Target, small ribosomal subunit protein uS15 from Cyanophyceae (possibly one domain of it): MALLQERKLEIFSEYQKHPTDTGSSDVQVALLTERVNQLTTHLKLHPKDFSSRRSLLKIIGQRKRLLAYVRNQDRAHYKQLIQSLGVRG
Starting nanobody, numbered sequentially along the chain: QVQLVESGGGLVQPGGSLRLSCAASGSISSFALMGWYRQAPGEQRESVASMIGESFARYADSVKGRFTISRDNAKNTVALQMNSLKPEDTAVYYCHAKGWRGDRVVNYWGQGTQVTVSS

Folding the sequences together gives this model.
Amino acid sequence: MALLQERKLEIFSEYQKHPTDTGSSDVQVALLTERVNQLTTHLKLHPKDFSSRRSLLKIIGQRKRLLAYVRNQDRAHYKQLIQSLGVRG
Amino acid sequence: QVQLVESGGGLVQPGGSLRLSCAASGSISSFALMGWYRQAPGEQRESVASMIGESFARYADSVKGRFTISRDNAKNTVALQMNSLKPEDTAVYYCHAKGWRGDRVVNYWGQGTQVTVSS
């Protein structure tokens, strides 16, 4: 069985040249946004899948906190990121 | 299953231009990120450019102003326009995509295309 957390850390390390780069936060927001979109689509087809609904709410909360961090670091960068991902839409 | 196929590599003189293209196939309507890495002989693979969503691009400092990444989400393609090429840009260039498959974050890689900048 692959270790999901270890795989995520390995993936971020390969993508990022520097661990403290704000680009790591951008990648995490993008991943969470893709997951939100997948779960939203799933729940349109399976509206009584309460386990997936709970997961969706958790992920939205995680993304909100990370986006607040990004905004606090660079507001112009934050605006470009959310526009690119369609988060405000 | 996702498959990435690169094209556009080749031999070019210093100062020249190349356009790399990468087509993604399979269940791929929702990649979080697509981009390009490169690896020169004896070096580590490094990020060259990446695009999050439809319009947010990032570039390595060594290529800023010379390279332009673009994405066509309708066709699931990503391209890298490389201008003002230098011998230091010589490397194998890899298409990269990142997204979820089930509960897992997955990186997808192409086979690579050689770019050689030489007189």

Nothing here has been measured in a lab: the structures are computed, and each effect is called from how favorably a structure prediction model rates the interface.

Problem: The starting design is the first incumbent. In its CDR3, K98 lies against the target's V27 and L31. The replacement is K98L, which swaps a charged chain for a greasy one. What happens?

Solution: The replacement is predicted to be advantageous, and L98 joins the incumbent. The pose shifts. L98 rests on L31 alone, while binder residues R58 and W100 each lose a contact, so the gain isn't a matter of more contacts. A likely reason is that leucine suits apolar L31 better than a charged lysine does.

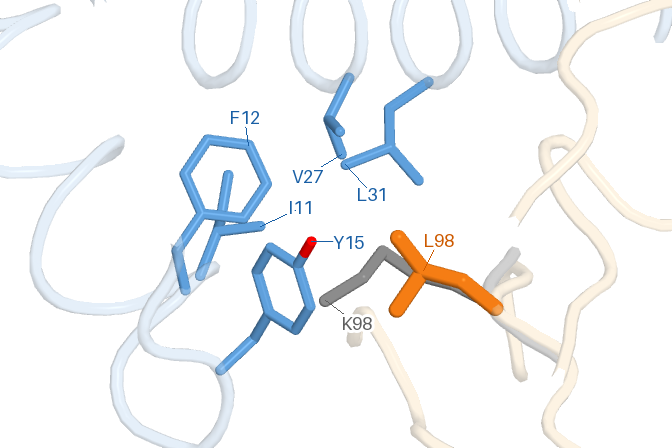
K98L, with the old side chain in gray, the new one in orange and the target's I11, F12, Y15, V27 and L31 in blue. In every panel, a dashed line is a polar contact in that particular model; only those that persist from model to model count as bonds in the text.

Problem: Further along CDR3, N107 hydrogen-bonds to the target's E14. The candidate is N107D, which adds a negative charge. Does the site care?

Solution: Hardly; the change is predicted to be tolerated, with no real difference, and the incumbent stays. D107 forms a salt bridge with the target's R7 but also sits near E14, which carries the same charge. Attraction and repulsion may roughly cancel.

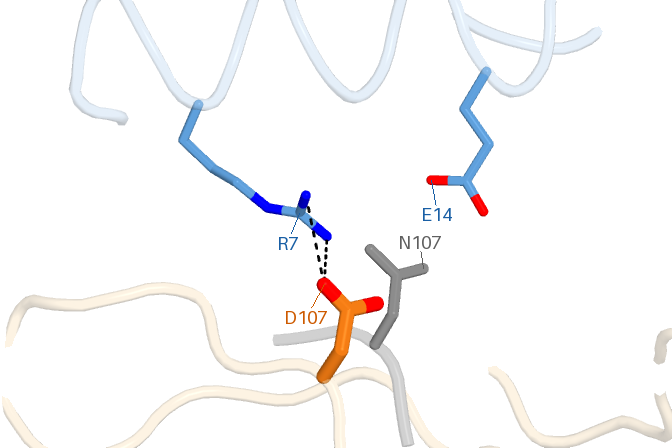
N107D beside the target's R7 and E14.

Problem: W100, in the middle of CDR3, packs against the target's L31, E34 and R35, and its side chain hydrogen-bonds to the backbone of L31. What if it becomes an acid, W100E?

Solution: This is predicted to be severely damaging, and the incumbent keeps its tryptophan. The model no longer settles on a dependable placement, so E100 has no contacts worth reading. The loss of a broad aromatic surface is the probable cause.

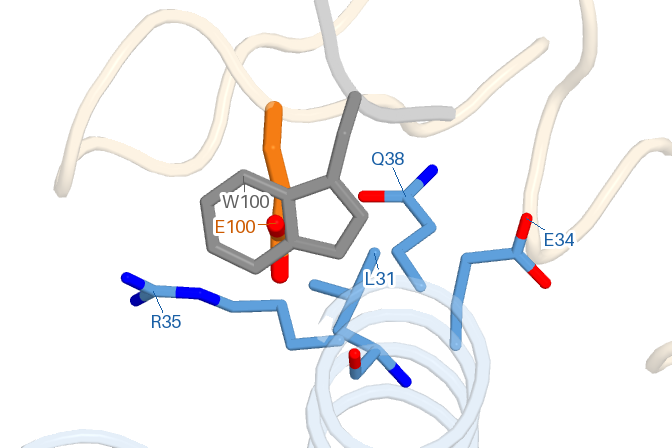
W100E, with the target's L31, E34, R35 and Q38.

Problem: In CDR1, little A32 sits against the target's A30 and L31. Both neighbors are nonpolar, so would a larger nonpolar side chain, A32F, do more?

Solution: No: the candidate is predicted to be strongly damaging and is dropped. Again the modelled complex has no trustworthy arrangement. The simplest inference is size, since a phenyl ring needs far more room than alanine's methyl group.

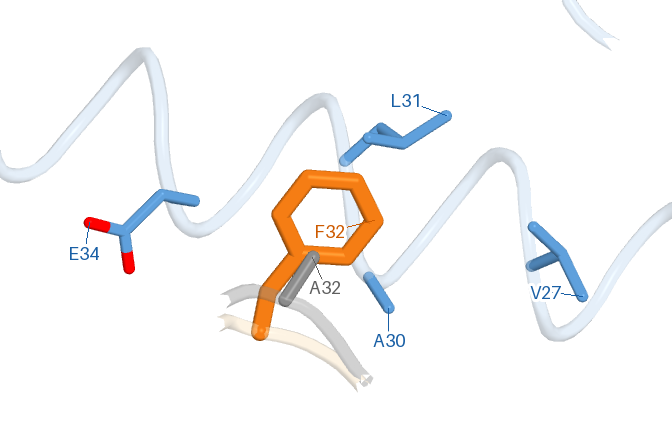
A32F laid onto the earlier design's pose, with the target's V27, A30, L31 and E34.

Problem: Now three neighbors in CDR1 change together: S30N/F31H/A32S. Before the change, S30 hydrogen-bonds to the target's E34, F31 only grazes E34, and A32 packs on A30 and L31. How does the set fare?

Solution: As a set, it is predicted to be damaging, and the incumbent is unchanged. The pose moves. H31 gains a hydrogen bond to the backbone of the target's S84 and rests on L85, but N30 has no lasting contact and S32 merely brushes E34. Lost nonpolar packing at position 32 may contribute, yet the three changes can't be separated.

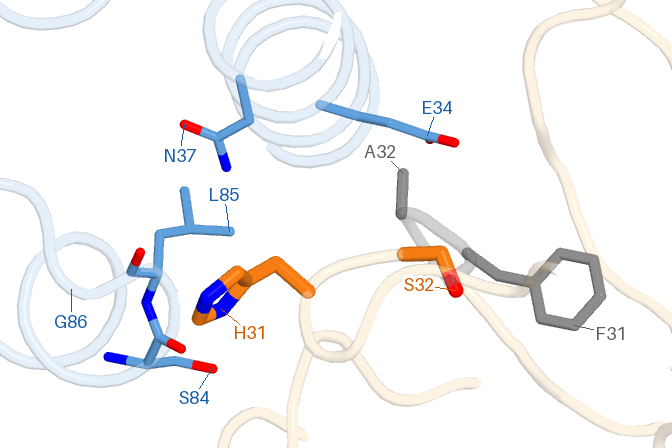
F31H and A32S, with the old binder laid onto the new pose and the target's E34, N37, S84, L85 and G86.

Problem: Take S30 by itself, with its hydrogen bond to the target's E34. The replacement is S30H. Is that bond essential?

Solution: Apparently not. S30H is predicted to be tolerated, leaving the rating about level, and it isn't carried forward. H30 makes only a fleeting contact with E34, which suggests that the serine's hydrogen bond contributes little.

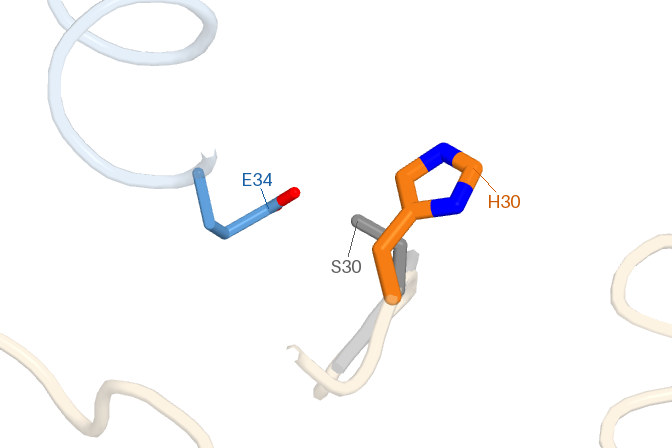
S30H near the target's E34.

Problem: In CDR2, I52 packs on the target's D26, A30 and L85, and its backbone hydrogen-bonds to S84. Can this spot hold a much bulkier side chain, I52W?

Solution: The prediction is heavily damaging, so isoleucine stays in the incumbent. No reliable pose emerges for W52. As with A32F, the likely trouble is bulk: an indole ring is much larger than isoleucine's side chain.

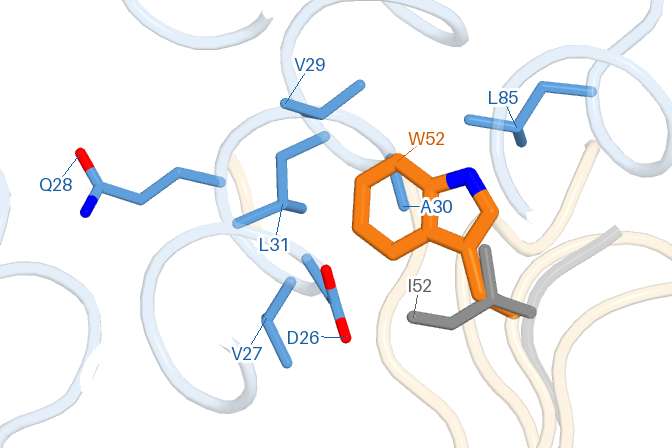
I52W laid onto the earlier design's pose, with the target's D26, V27, Q28, V29, A30, L31 and L85.

Problem: Y59, next to R58 in CDR2, has no lasting contact with the target. What does a positive charge there, Y59R, change?

Solution: Very little. The candidate is predicted to be tolerated, no better and no worse, and the incumbent stands. R59 finds no steady partner either. Nearby, R58 loses its hydrogen bond to the backbone of the target's G23, with no visible cost. A side chain that doesn't reach the target, before or after, probably has little to offer it.

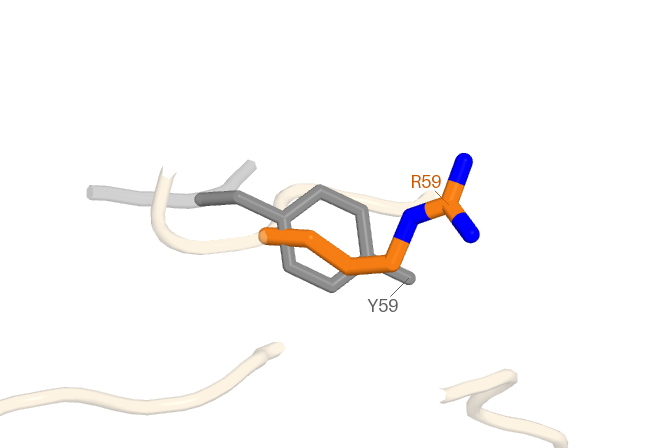
Y59R, where no target residue is close enough to be drawn.

Problem: Return to S30 and its hydrogen bond to E34. This time the replacement is S30P. Is proline as acceptable as histidine?

Solution: Far from it: S30P is predicted to be severely damaging and is set aside. The model offers no believable pose. Histidine's result argues against blaming the missing side-chain bond, so proline's rigid ring, which restricts the backbone, is the likelier cause.

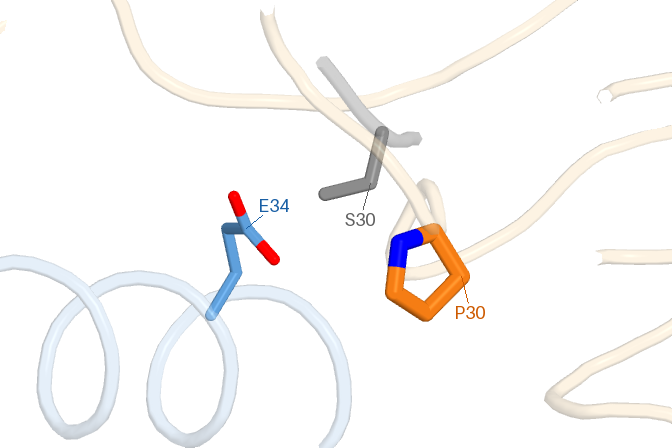
S30P near the target's E34.

Problem: Another set of three spans two loops: S29Y/S30G/E54K. In the incumbent, S29 has no steady contact, S30 hydrogen-bonds to the target's E34, and E54 in CDR2 just grazes S84. What does the combination do?

Solution: Together the replacements are predicted to be advantageous, and all three enter the incumbent. The pose shifts. Y29 packs on the target's Q38, the backbone of G30 hydrogen-bonds to E34, and the backbone of K54 bonds to S84. These new contacts plausibly outweigh the loss of I52's contact with A30, but no single change can claim the credit.

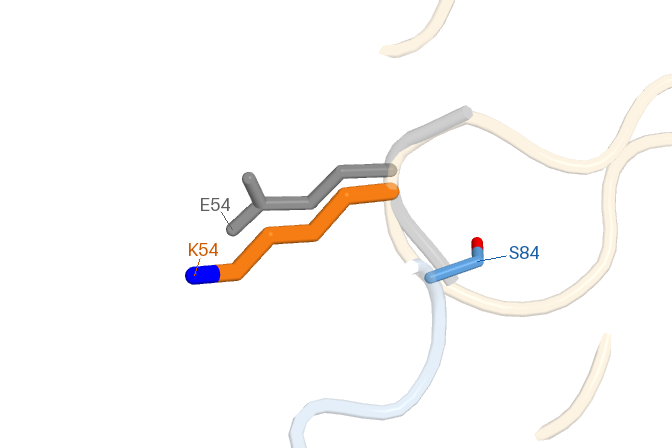
E54K beside the target's S84.

Problem: L98, gained earlier, packs on the target's L31. Would an aromatic ring with a hydroxyl group, L98Y, reach further?

Solution: It reaches further without being rated higher: the swap is predicted to be tolerated, and leucine remains. Y98 touches T22, V27 and L31, and the pose adjusts. The contacts alone don't explain why the wider reach brings no gain.

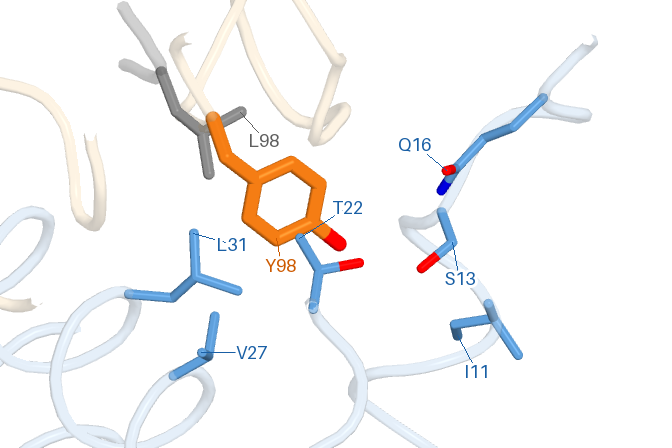
L98Y, with the target's I11, S13, Q16, T22, V27 and L31.

Problem: R104 in CDR3 packs on the target's K8, although both are positively charged. Does R104G, which removes the side chain, bring relief?

Solution: It is predicted to be damaging instead, and the incumbent keeps R104. G104 touches nothing steadily, the pose shifts, and G30 loses its backbone bond to E34. Perhaps the packing of arginine's long chain is worth more than its awkward charge costs.

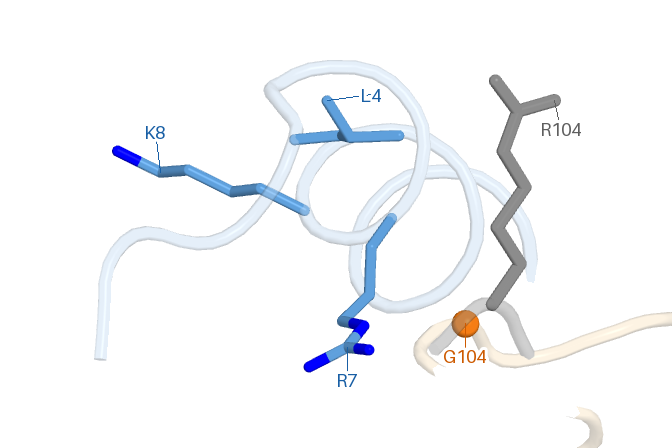
R104G, with the target's L4, R7 and K8.

Problem: V105, close by, packs on the target's I11 and L31. What if it becomes small and polar, V105S?

Solution: Predicted to be tolerated, the candidate rates about the same and is not adopted. S105 keeps L31 but loses I11, and the pose shifts. Nothing in the contacts shows what offsets the loss, though this spot seems forgiving.

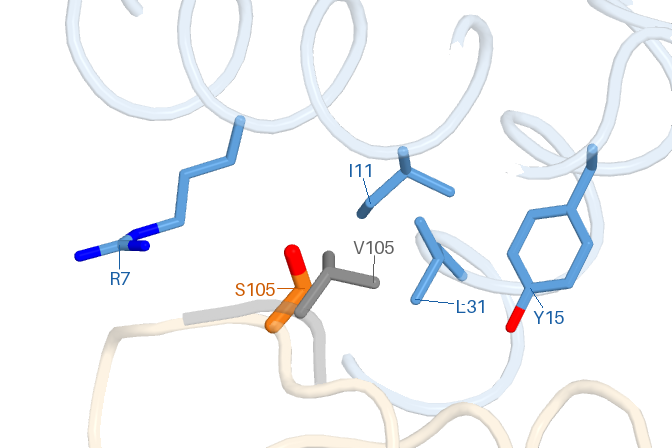
V105S, with the target's R7, I11, Y15 and L31.

Problem: In CDR2, F56 packs on the target's H77 and Q80, and its backbone hydrogen-bonds to S84. Does a smaller, nonaromatic side chain, F56L, give anything away?

Solution: The replacement is predicted to be advantageous, and L56 joins the incumbent. It still touches H77, exchanges Q80 for L81, and keeps the backbone bond to S84, while neighboring S55 gains a hydrogen bond to S84. Leucine against leucine is a good nonpolar match, which may account for the gain.

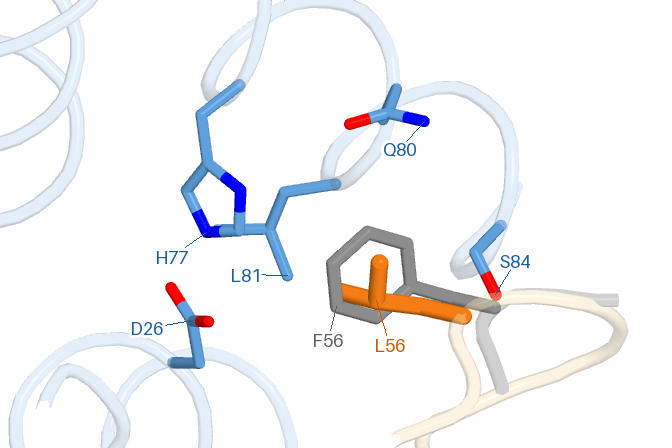
F56L, with the target's D26, H77, Q80, L81 and S84.

Problem: D103 in CDR3 forms a salt bridge with the target's R35. The replacement D103W gives that up for a large aromatic ring. How costly is it?

Solution: Surprisingly, not costly: it is predicted to be tolerated, about even with the incumbent, which keeps D103. W103 packs on the target's R7 instead. That new contact may make up for the lost charge pairing.

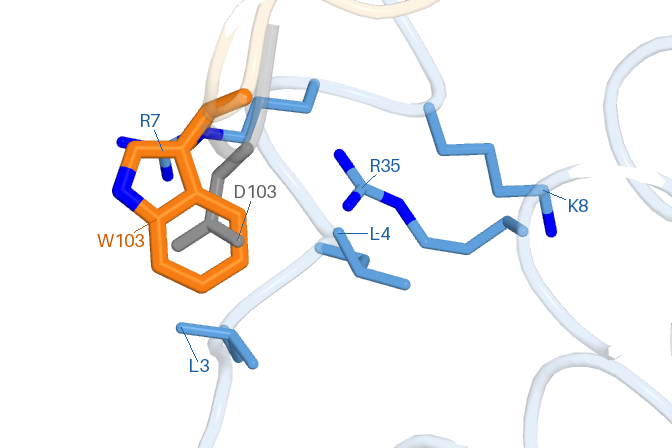
D103W, with the target's L3, L4, R7, K8 and R35.

Problem: L98 now packs on the target's Y15 and L31. Tyrosine has been tried here; what about the still larger L98W?

Solution: L98W is predicted to be damaging, so leucine stays. W98 only skims L31, and S55 loses its hydrogen bond to S84. The indole is probably too large to settle where leucine does.

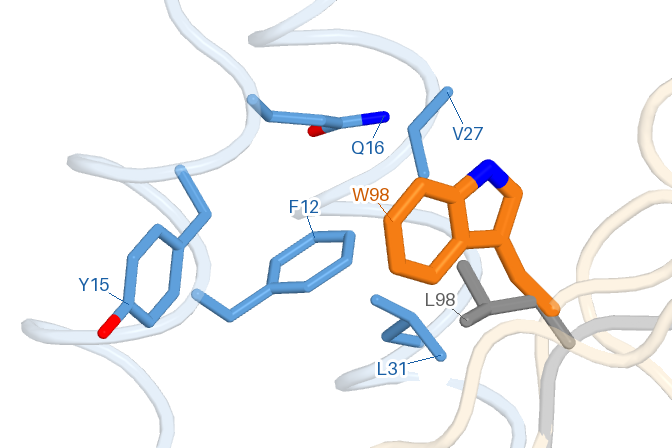
L98W, with the target's F12, Y15, Q16, V27 and L31.

The overall best is therefore the incumbent carrying S29Y/S30G/E54K/F56L/K98L, predicted to be far more advantageous than the starting design: QVQLVESGGGLVQPGGSLRLSCAASGSIYGFALMGWYRQAPGEQRESVASMIGKSLARYADSVKGRFTISRDNAKNTVALQMNSLKPEDTAVYYCHALGWRGDRVVNYWGQGTQVTVSS

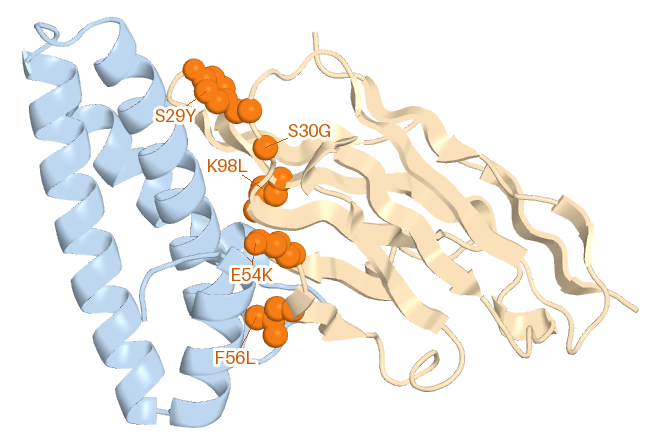
The whole final complex, with the target in pale blue, the binder in pale orange and the side chains that differ from the start as orange spheres.

What does this target want from a binder? The predictions favor a nonpolar core around the target's L31. W100 should stay a broad aromatic there, since an acid fares very badly. Position 98 favors leucine over lysine, accepts tyrosine and suffers with tryptophan. A32 and I52 should keep their modest size, because the large aromatic tried at each leaves the model without a reliable pose.

Around the target's H77, L81 and S84, leucine at 56 is favored over phenylalanine. K54 comes with backbone bonds to S84, but its value is untested apart from Y29 and G30. Position 30 can do without a side-chain bond to E34, yet should avoid proline. R104 is worth keeping over glycine, while 103, 105 and 107 accept the one change tried at each, and Y59 has little influence. Above all, the predictions favor matching side-chain size and polarity to each spot over simply collecting contacts.